Biochemist: The target is an MPN domain-containing protein from Bdellovibrionales: MKNLSSPDSIYHHLLPHVSFEQEEFWVLAMTSHLDLIQQKCLFRGTVDHCLIHPRDIFRYALSVNATGIVLVHTHPSGLSTPSHEDILVTKDLVAAAKLMKIPIWDHIIFTSADYFSFKKKHLL

The starting nanobody, numbered sequentially like the target, is: QVQLVESGGGLVQAGGSLRLSCVVSGSISSFSVDGWYRQAPGKQRELVAAIISEGTTYYVDSVKGRFTISKDNAKKTVYLQMNSLKPEDTADYFCNLGRLGRGIKSVWGQGTQVTVSS

Modelled complex:
């Protein structure tokens, strides 16, 4: 079972699976020991950021008995810094995660060259 | 309706300082995220600074230690204090105030131009 305890480990693990042709939004379902249970791309699409809903994320997390989750989305632009929508969505999802008691351990923005960790930058 | 008006931009020499103001008008006086963004010609708009919650702020690495975001709830104003300005800080600066909630779009101002000459 793959241990994914750092943004760098998550980036190198998931990078071969993502595409930068469009924005993708992934959930990594994790054990309490930060071992990967399962991963899924929940959304692929154009720049309409309003498609991400807590219901879809936690339906998946519950279906695989996740203890906690990591969120990943891709920026085809190559700029790993978050947009205002990324920050708002993340704050909304963290609030929902507190109610569900399934923590979001990180949200990571991928480009083909680098990443931005919300946790590491104190946005989470 | 909520409207945002940025002010305080201008031409300044490298090493100088400016204070940007974003005055919020309308029926809503609080937001979940208060942010300043900038857009240089030919580049994408980037987040510069944000107030995420009481006492929690974010700064992009290129401005950390030089810029300070703050707000005054009584004056309904969000500020960006910009010190030690560099030519690469030249951009249009926009405030953006976002609310949590389904379908809520963030509110943008018209921007204020900052030009830093060498």

Structural biologist: Every structure and binding outcome here comes from computation, not experiment.

Biochemist: Are the nanobody swaps G98W, R99L and L100R likely to harm binding?

Structural biologist: Yes, they are likely harmful. In the starting CDR3, G98 and R99 graze target L88, while L100 rests against target K91 and D92. The variant has no reliable predicted placement, so no single swap can be blamed. The start remains our working design.

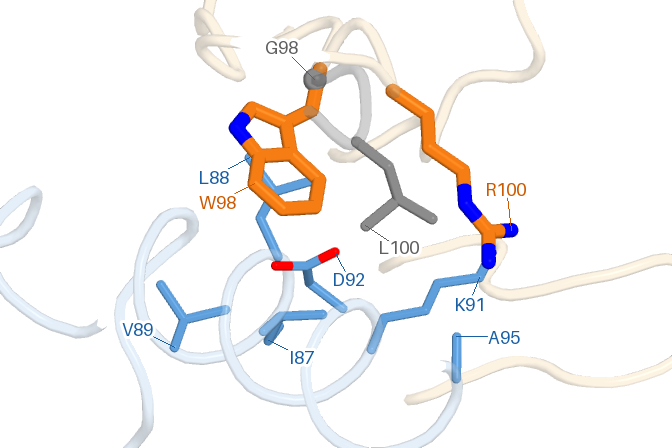
G98W and L100R near target L88, K91 and D92, with old side chains gray, new ones orange and target residues blue. Here and below, any dashes link polar atoms that lie close in one sampled model; the text follows the consensus of the predictions, so the two can differ.

Biochemist: Would S53A with N96D be a gain or a loss?

Structural biologist: A predicted loss. S53 in CDR2 only brushes target K91, but N96 in CDR3 lies against target H84. Burying a charge there may be costly, though the variant's pose is too uncertain to tell.

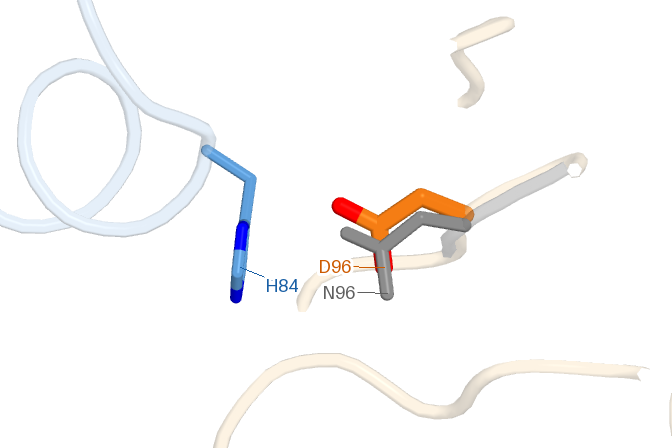
N96D beside target H84.

Biochemist: Do T56L and G101E improve recognition?

Structural biologist: Yes, predicted recognition improves, and this becomes the working design. The contacts don't explain why: T56 in CDR2 skims target H122, and neither L56 nor E101 in CDR3 holds a steady contact. Elsewhere, framework Y37 gains a hydrogen bond to target H84, while Y58 and L100 lose their packing against target F116 and D92, respectively.

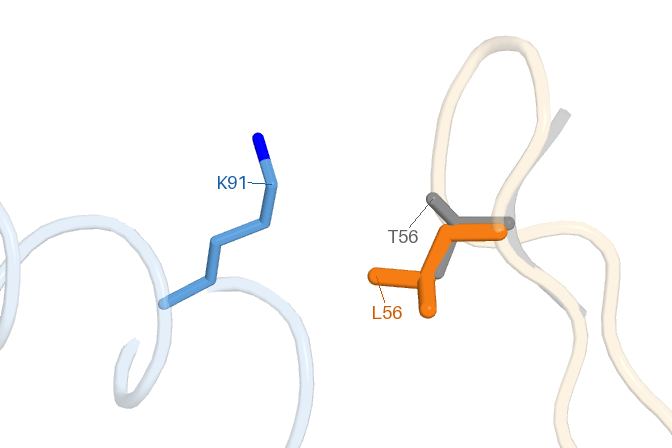
T56L near target K91.

Biochemist: After I52N and L56Y, how does the binder compare with the working design?

Structural biologist: It is predicted to bind far worse, with no dependable pose. In CDR2, I52 lightly touches target I87, and L56 has no steady partner. Polar asparagine may suit that greasy neighbour poorly, although the bulkier tyrosine could also matter.

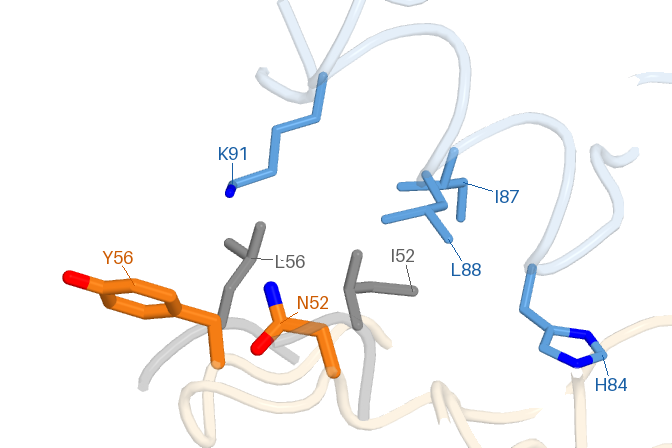
I52N and L56Y near target H84, I87, L88 and K91.

Biochemist: Are I52L, G98Q and S106R likely to hurt?

Structural biologist: Yes, likely a great deal, and no clear binding mode emerges. G98 hydrogen-bonds to target H84 through its backbone, and adding a side chain might disturb that. I52 and CDR3's S106 just reach target I87 and E85, respectively, but their swaps may contribute.

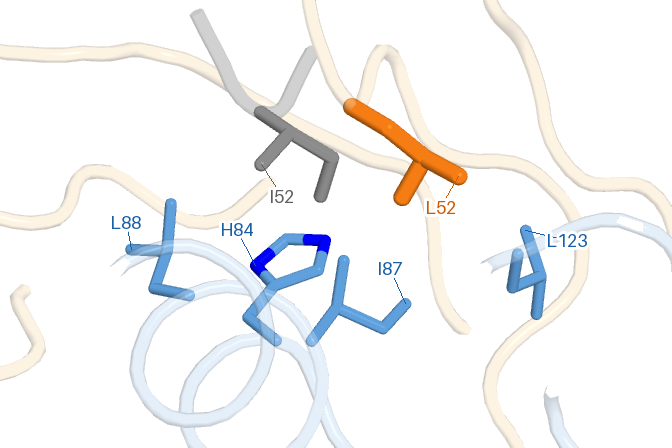
I52L among target H84, I87, L88 and L123.

Biochemist: Would S53N with Y58R be a gain or a loss?

Structural biologist: A large predicted loss. In CDR2, S53 grazes target K91 and the Y58 ring leans on target L123. The variant cannot be placed reliably, but charged arginine is plausibly a poor substitute against leucine.

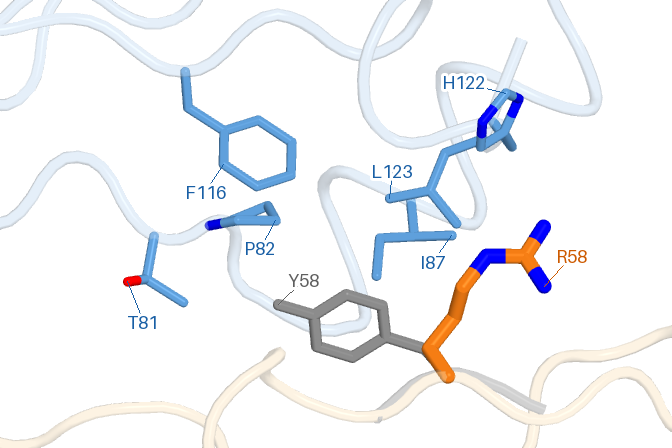
Y58R near target P82, I87, F116 and L123.

Biochemist: Do D34W, L97Q and S106N improve recognition?

Structural biologist: No, predicted recognition worsens sharply, leaving no trustworthy pose. D34 in CDR1 has no steady contact, while L97 and S106 only skim target H84 and E85, respectively. Such slight contacts don't explain the drop.

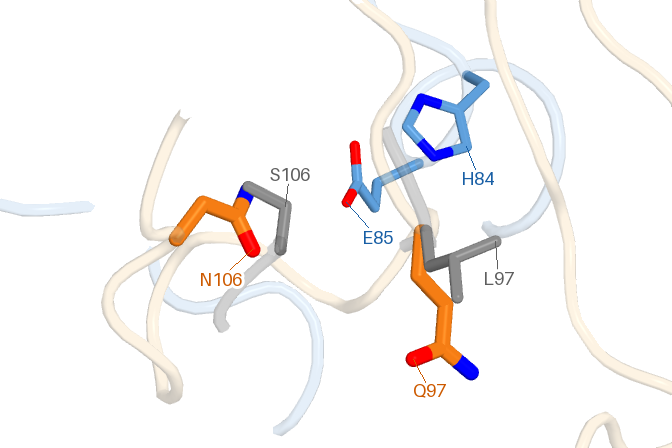
S106N and L97Q near target H84 and E85.

Biochemist: Following I28T and V33S, how does the binder compare?

Structural biologist: It is predicted to bind better, so both CDR1 swaps join the working design. Position 28 has no steady contact either way. V33 sits against target H84 and L88, whereas the smaller serine only brushes them. That may let its neighbours settle in: A50 now packs against target H84, N96 bonds to that histidine through its backbone instead of its side chain, and R99 gains a backbone hydrogen bond to target E85.

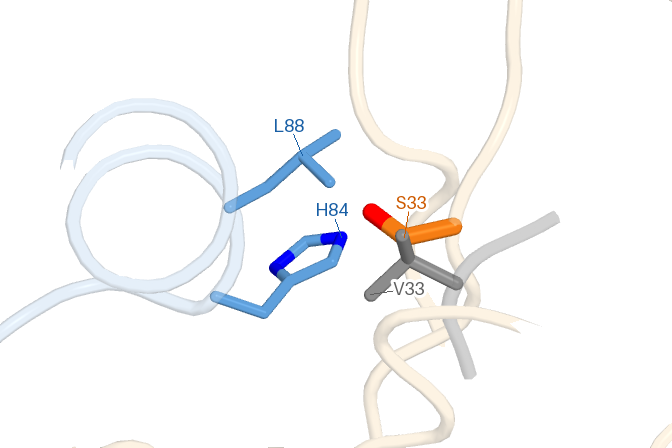
V33S beside target H84 and L88.

Biochemist: Are R99D and K105T likely to be harmful?

Structural biologist: Yes, likely very harmful. In CDR3, K105 has no steady partner, but R99 forms a salt bridge with target E85 and a hydrogen bond to the backbone of target D48. The new pose is unresolved, though those acidic residues would probably repel aspartate.

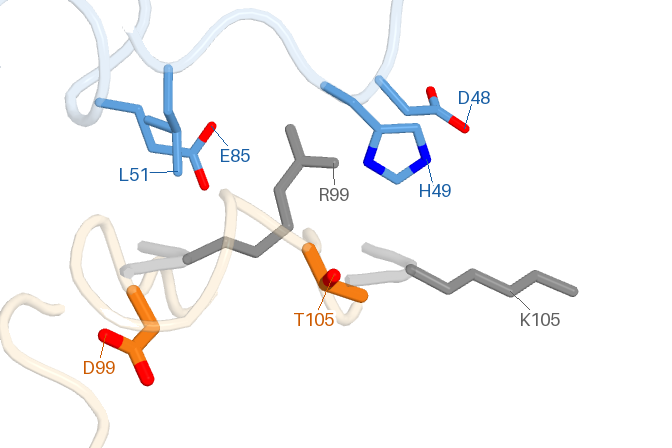
R99D and K105T near target D48 and E85.

Biochemist: Would S33D with R102N be a gain or a loss?

Structural biologist: A predicted loss, even though D33 packs against target H84 and hydrogen-bonds to it, and Y58 regains target F116. CDR3 position 102 gives up faint contacts with target F43, H49 and L51. L56 loses the packing it has by now against target K91, and R99 loses its salt bridge with target E85. Those losses may outweigh the new bond.

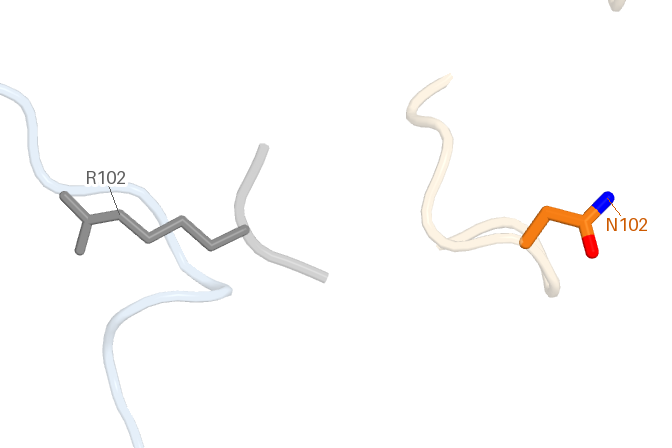
R102N, with no target residue close enough to draw.

Biochemist: Do S33L, D34E and R99N confer better recognition?

Structural biologist: No, modelled recognition is much worse, with no convincing placement. S33 and D34 both graze target H84, so longer side chains might crowd it. Neutral asparagine also cannot replace R99's salt bridge with target E85.

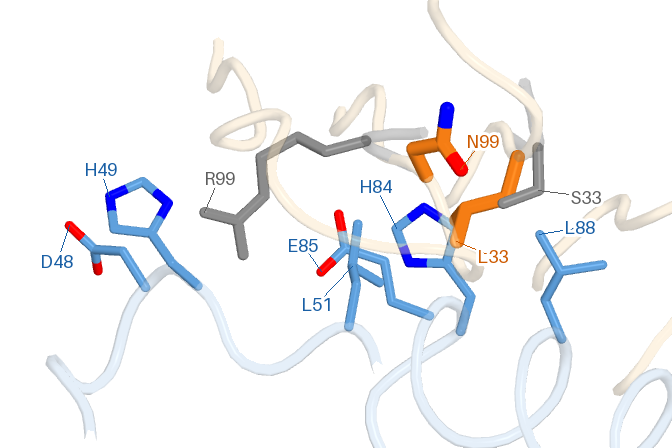
R99N and S33L near target D48, H84, E85 and L88.

Biochemist: With L56I and Y58A, how does binding compare?

Structural biologist: It is predicted to be far worse. L56 rests on target K91, which isoleucine scarcely reaches. Y58 spans target I87 and L123, while alanine keeps only I87. L47 also loses its packing against target S83, and I52 against target H84. The interface seems to loosen beyond the swapped positions.

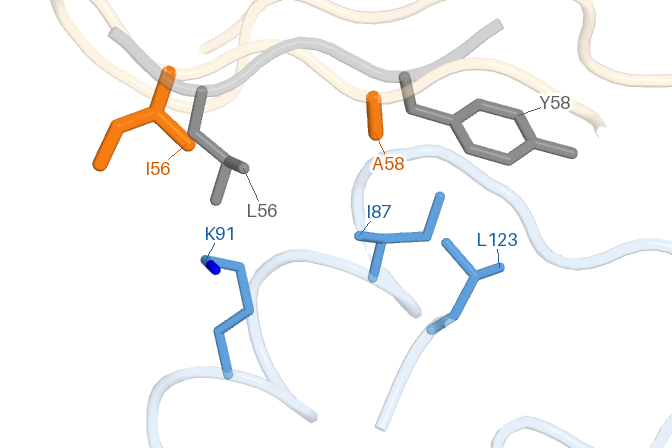
Y58A and L56I near target I87, K91 and L123.

Biochemist: Are S33N, L56N and Y58S likely to harm binding?

Structural biologist: Yes, likely severely, and the pose becomes uncertain. Small polar groups probably cannot reproduce L56's packing against target K91 or Y58's against target I87 and L123. N33 also adds bulk where serine skims target H84 and L88.

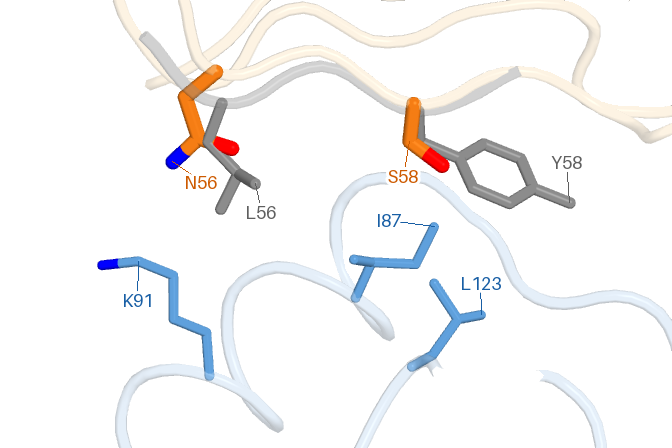
Y58S and L56N near target I87, K91 and L123.

Biochemist: Would S32F, I52Q and L100Y be a gain or a loss?

Structural biologist: A heavy predicted loss, without a reliable pose. In the working design, I52 nestles against target H84, I87 and L88, a largely nonpolar patch that glutamine may fit poorly. The added rings could also interfere, although S32 in CDR1 only brushes target L88 and L100 has no steady contact.

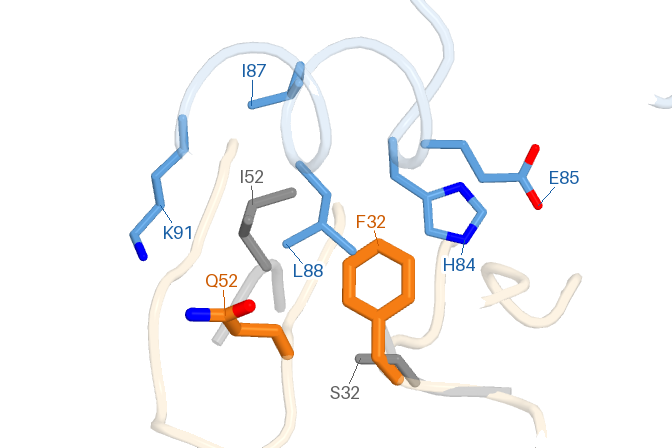
I52Q and S32F near target H84, I87 and L88.

Biochemist: Do S33Y and Y58M improve recognition?

Structural biologist: No, predicted recognition falls steeply. With no settled pose, I can only infer that tyrosine is too large for S33's place beside target H84 and L88, or that flexible methionine cannot match Y58's flat ring against target I87 and L123.

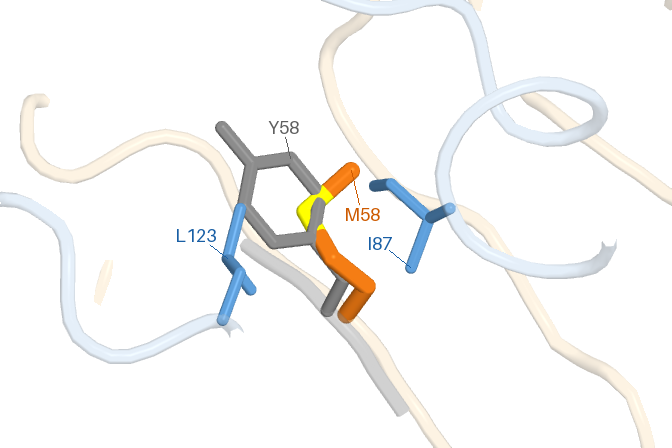
Y58M near target I87 and L123.

Biochemist: After L56D, Y58S and R99L, how does the binder compare?

Structural biologist: It is expected to bind far worse, and its placement is unclear. The swaps remove CDR2 side chains that cover target K91, I87 and L123, along with the arginine that engages target D48 and E85. Either loss might be enough.

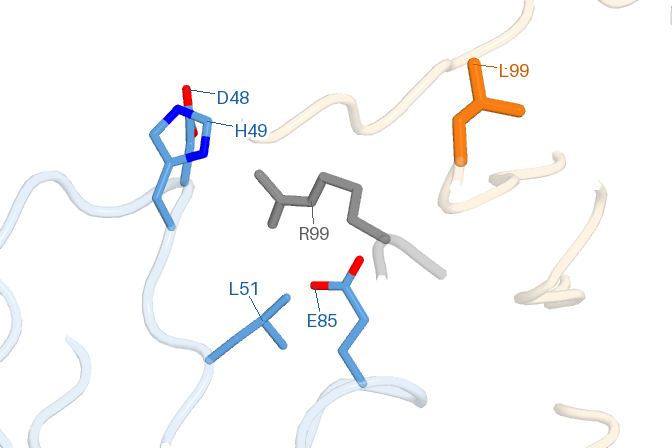
R99L near target D48 and E85.

Biochemist: Are G98R and R99K likely to be harmful?

Structural biologist: Yes, likely very harmful, with no credible pose. Lysine keeps the charge but lacks arginine's branched hydrogen-bonding tip, which may matter at target D48 and E85. Alternatively, a large residue at 98 may disrupt the backbone bond to target H84.

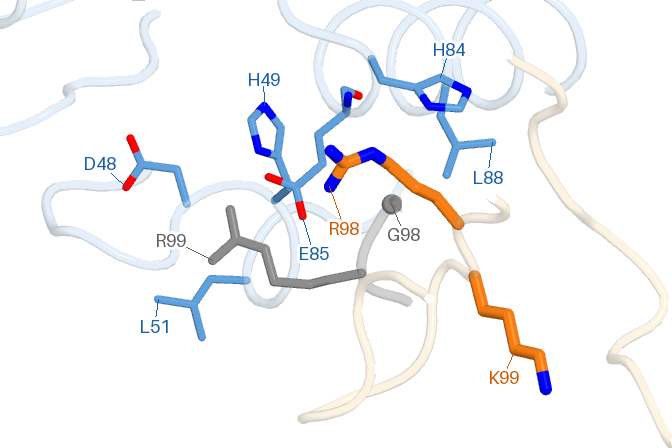
G98R and R99K near target D48, H84 and E85.

Biochemist: Would S32A, A50S and L100K be a gain or a loss?

Structural biologist: A predicted gain, and all three enter the working design. A32 packs against target L88, which serine only grazes. S50 in CDR2 keeps alanine's packing against target H84 and adds a hydrogen bond to it. Position 100 still has no steady contact.

Meanwhile, S33 gains a hydrogen bond to target H84 and packing against target L88, and Y58 reaches target P82. Y37 loses a hydrogen bond to target H84, as does the N96 backbone. Small hydroxyl groups seem to suit this histidine, though no swap can be credited alone.

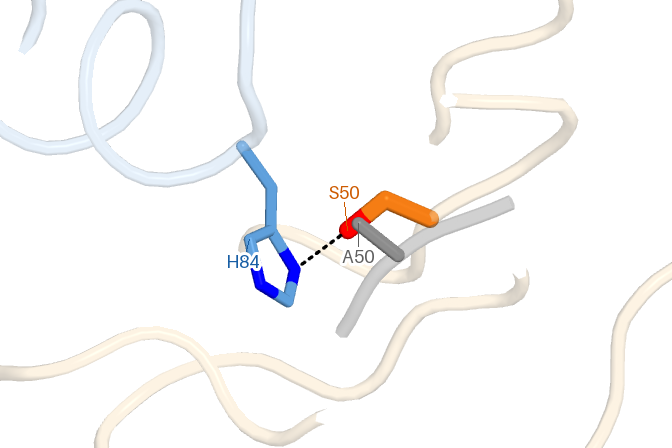
A50S beside target H84.

Biochemist: Which design is best overall?

Structural biologist: The one carrying I28T, S32A, V33S, A50S, T56L, L100K and G101E. It is predicted to bind far better than the start, with a confidently modelled interface. Its sequence is: QVQLVESGGGLVQAGGSLRLSCVVSGSTSSFASDGWYRQAPGKQRELVASIISEGLTYYVDSVKGRFTISKDNAKKTVYLQMNSLKPEDTADYFCNLGRKERGIKSVWGQGTQVTVSS

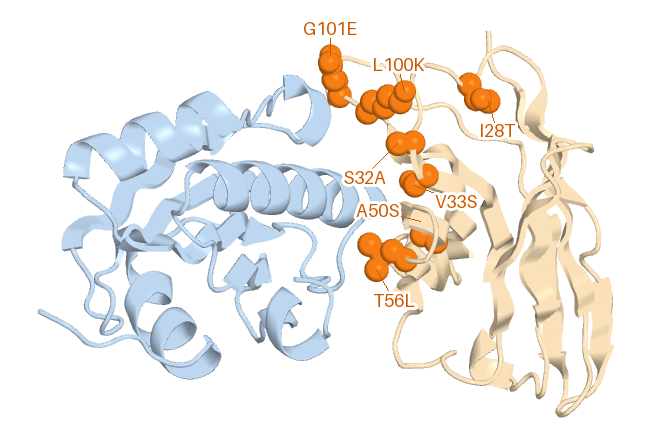
The whole final complex, with the target pale blue, the binder pale orange and side chains that differ from the start as orange spheres.

Biochemist: What does this target want from a binder?

Structural biologist: The predictions favor a snug, hydrogen-bonding pocket around target H84, built from binder S33, Y37, S50, N96 and the G98 backbone. Beside it they favor nonpolar packing: A32 on target L88, I52 on target I87 and L88, L56 along target K91, and aromatic Y58 across target P82, I87 and L123.

Complementary charges complete the site, with R99 meeting target D48 and E85, and framework D61 meeting target K121. Binder Q44, L47 and R102 add further packing.

The predictions disfavor variants that put bulk at binder positions 33 or 98, put an acid at 33, 96 or 99, or replace I52, Y58 or R99, even conservatively. Those swaps always come with others, so each preference is an inference.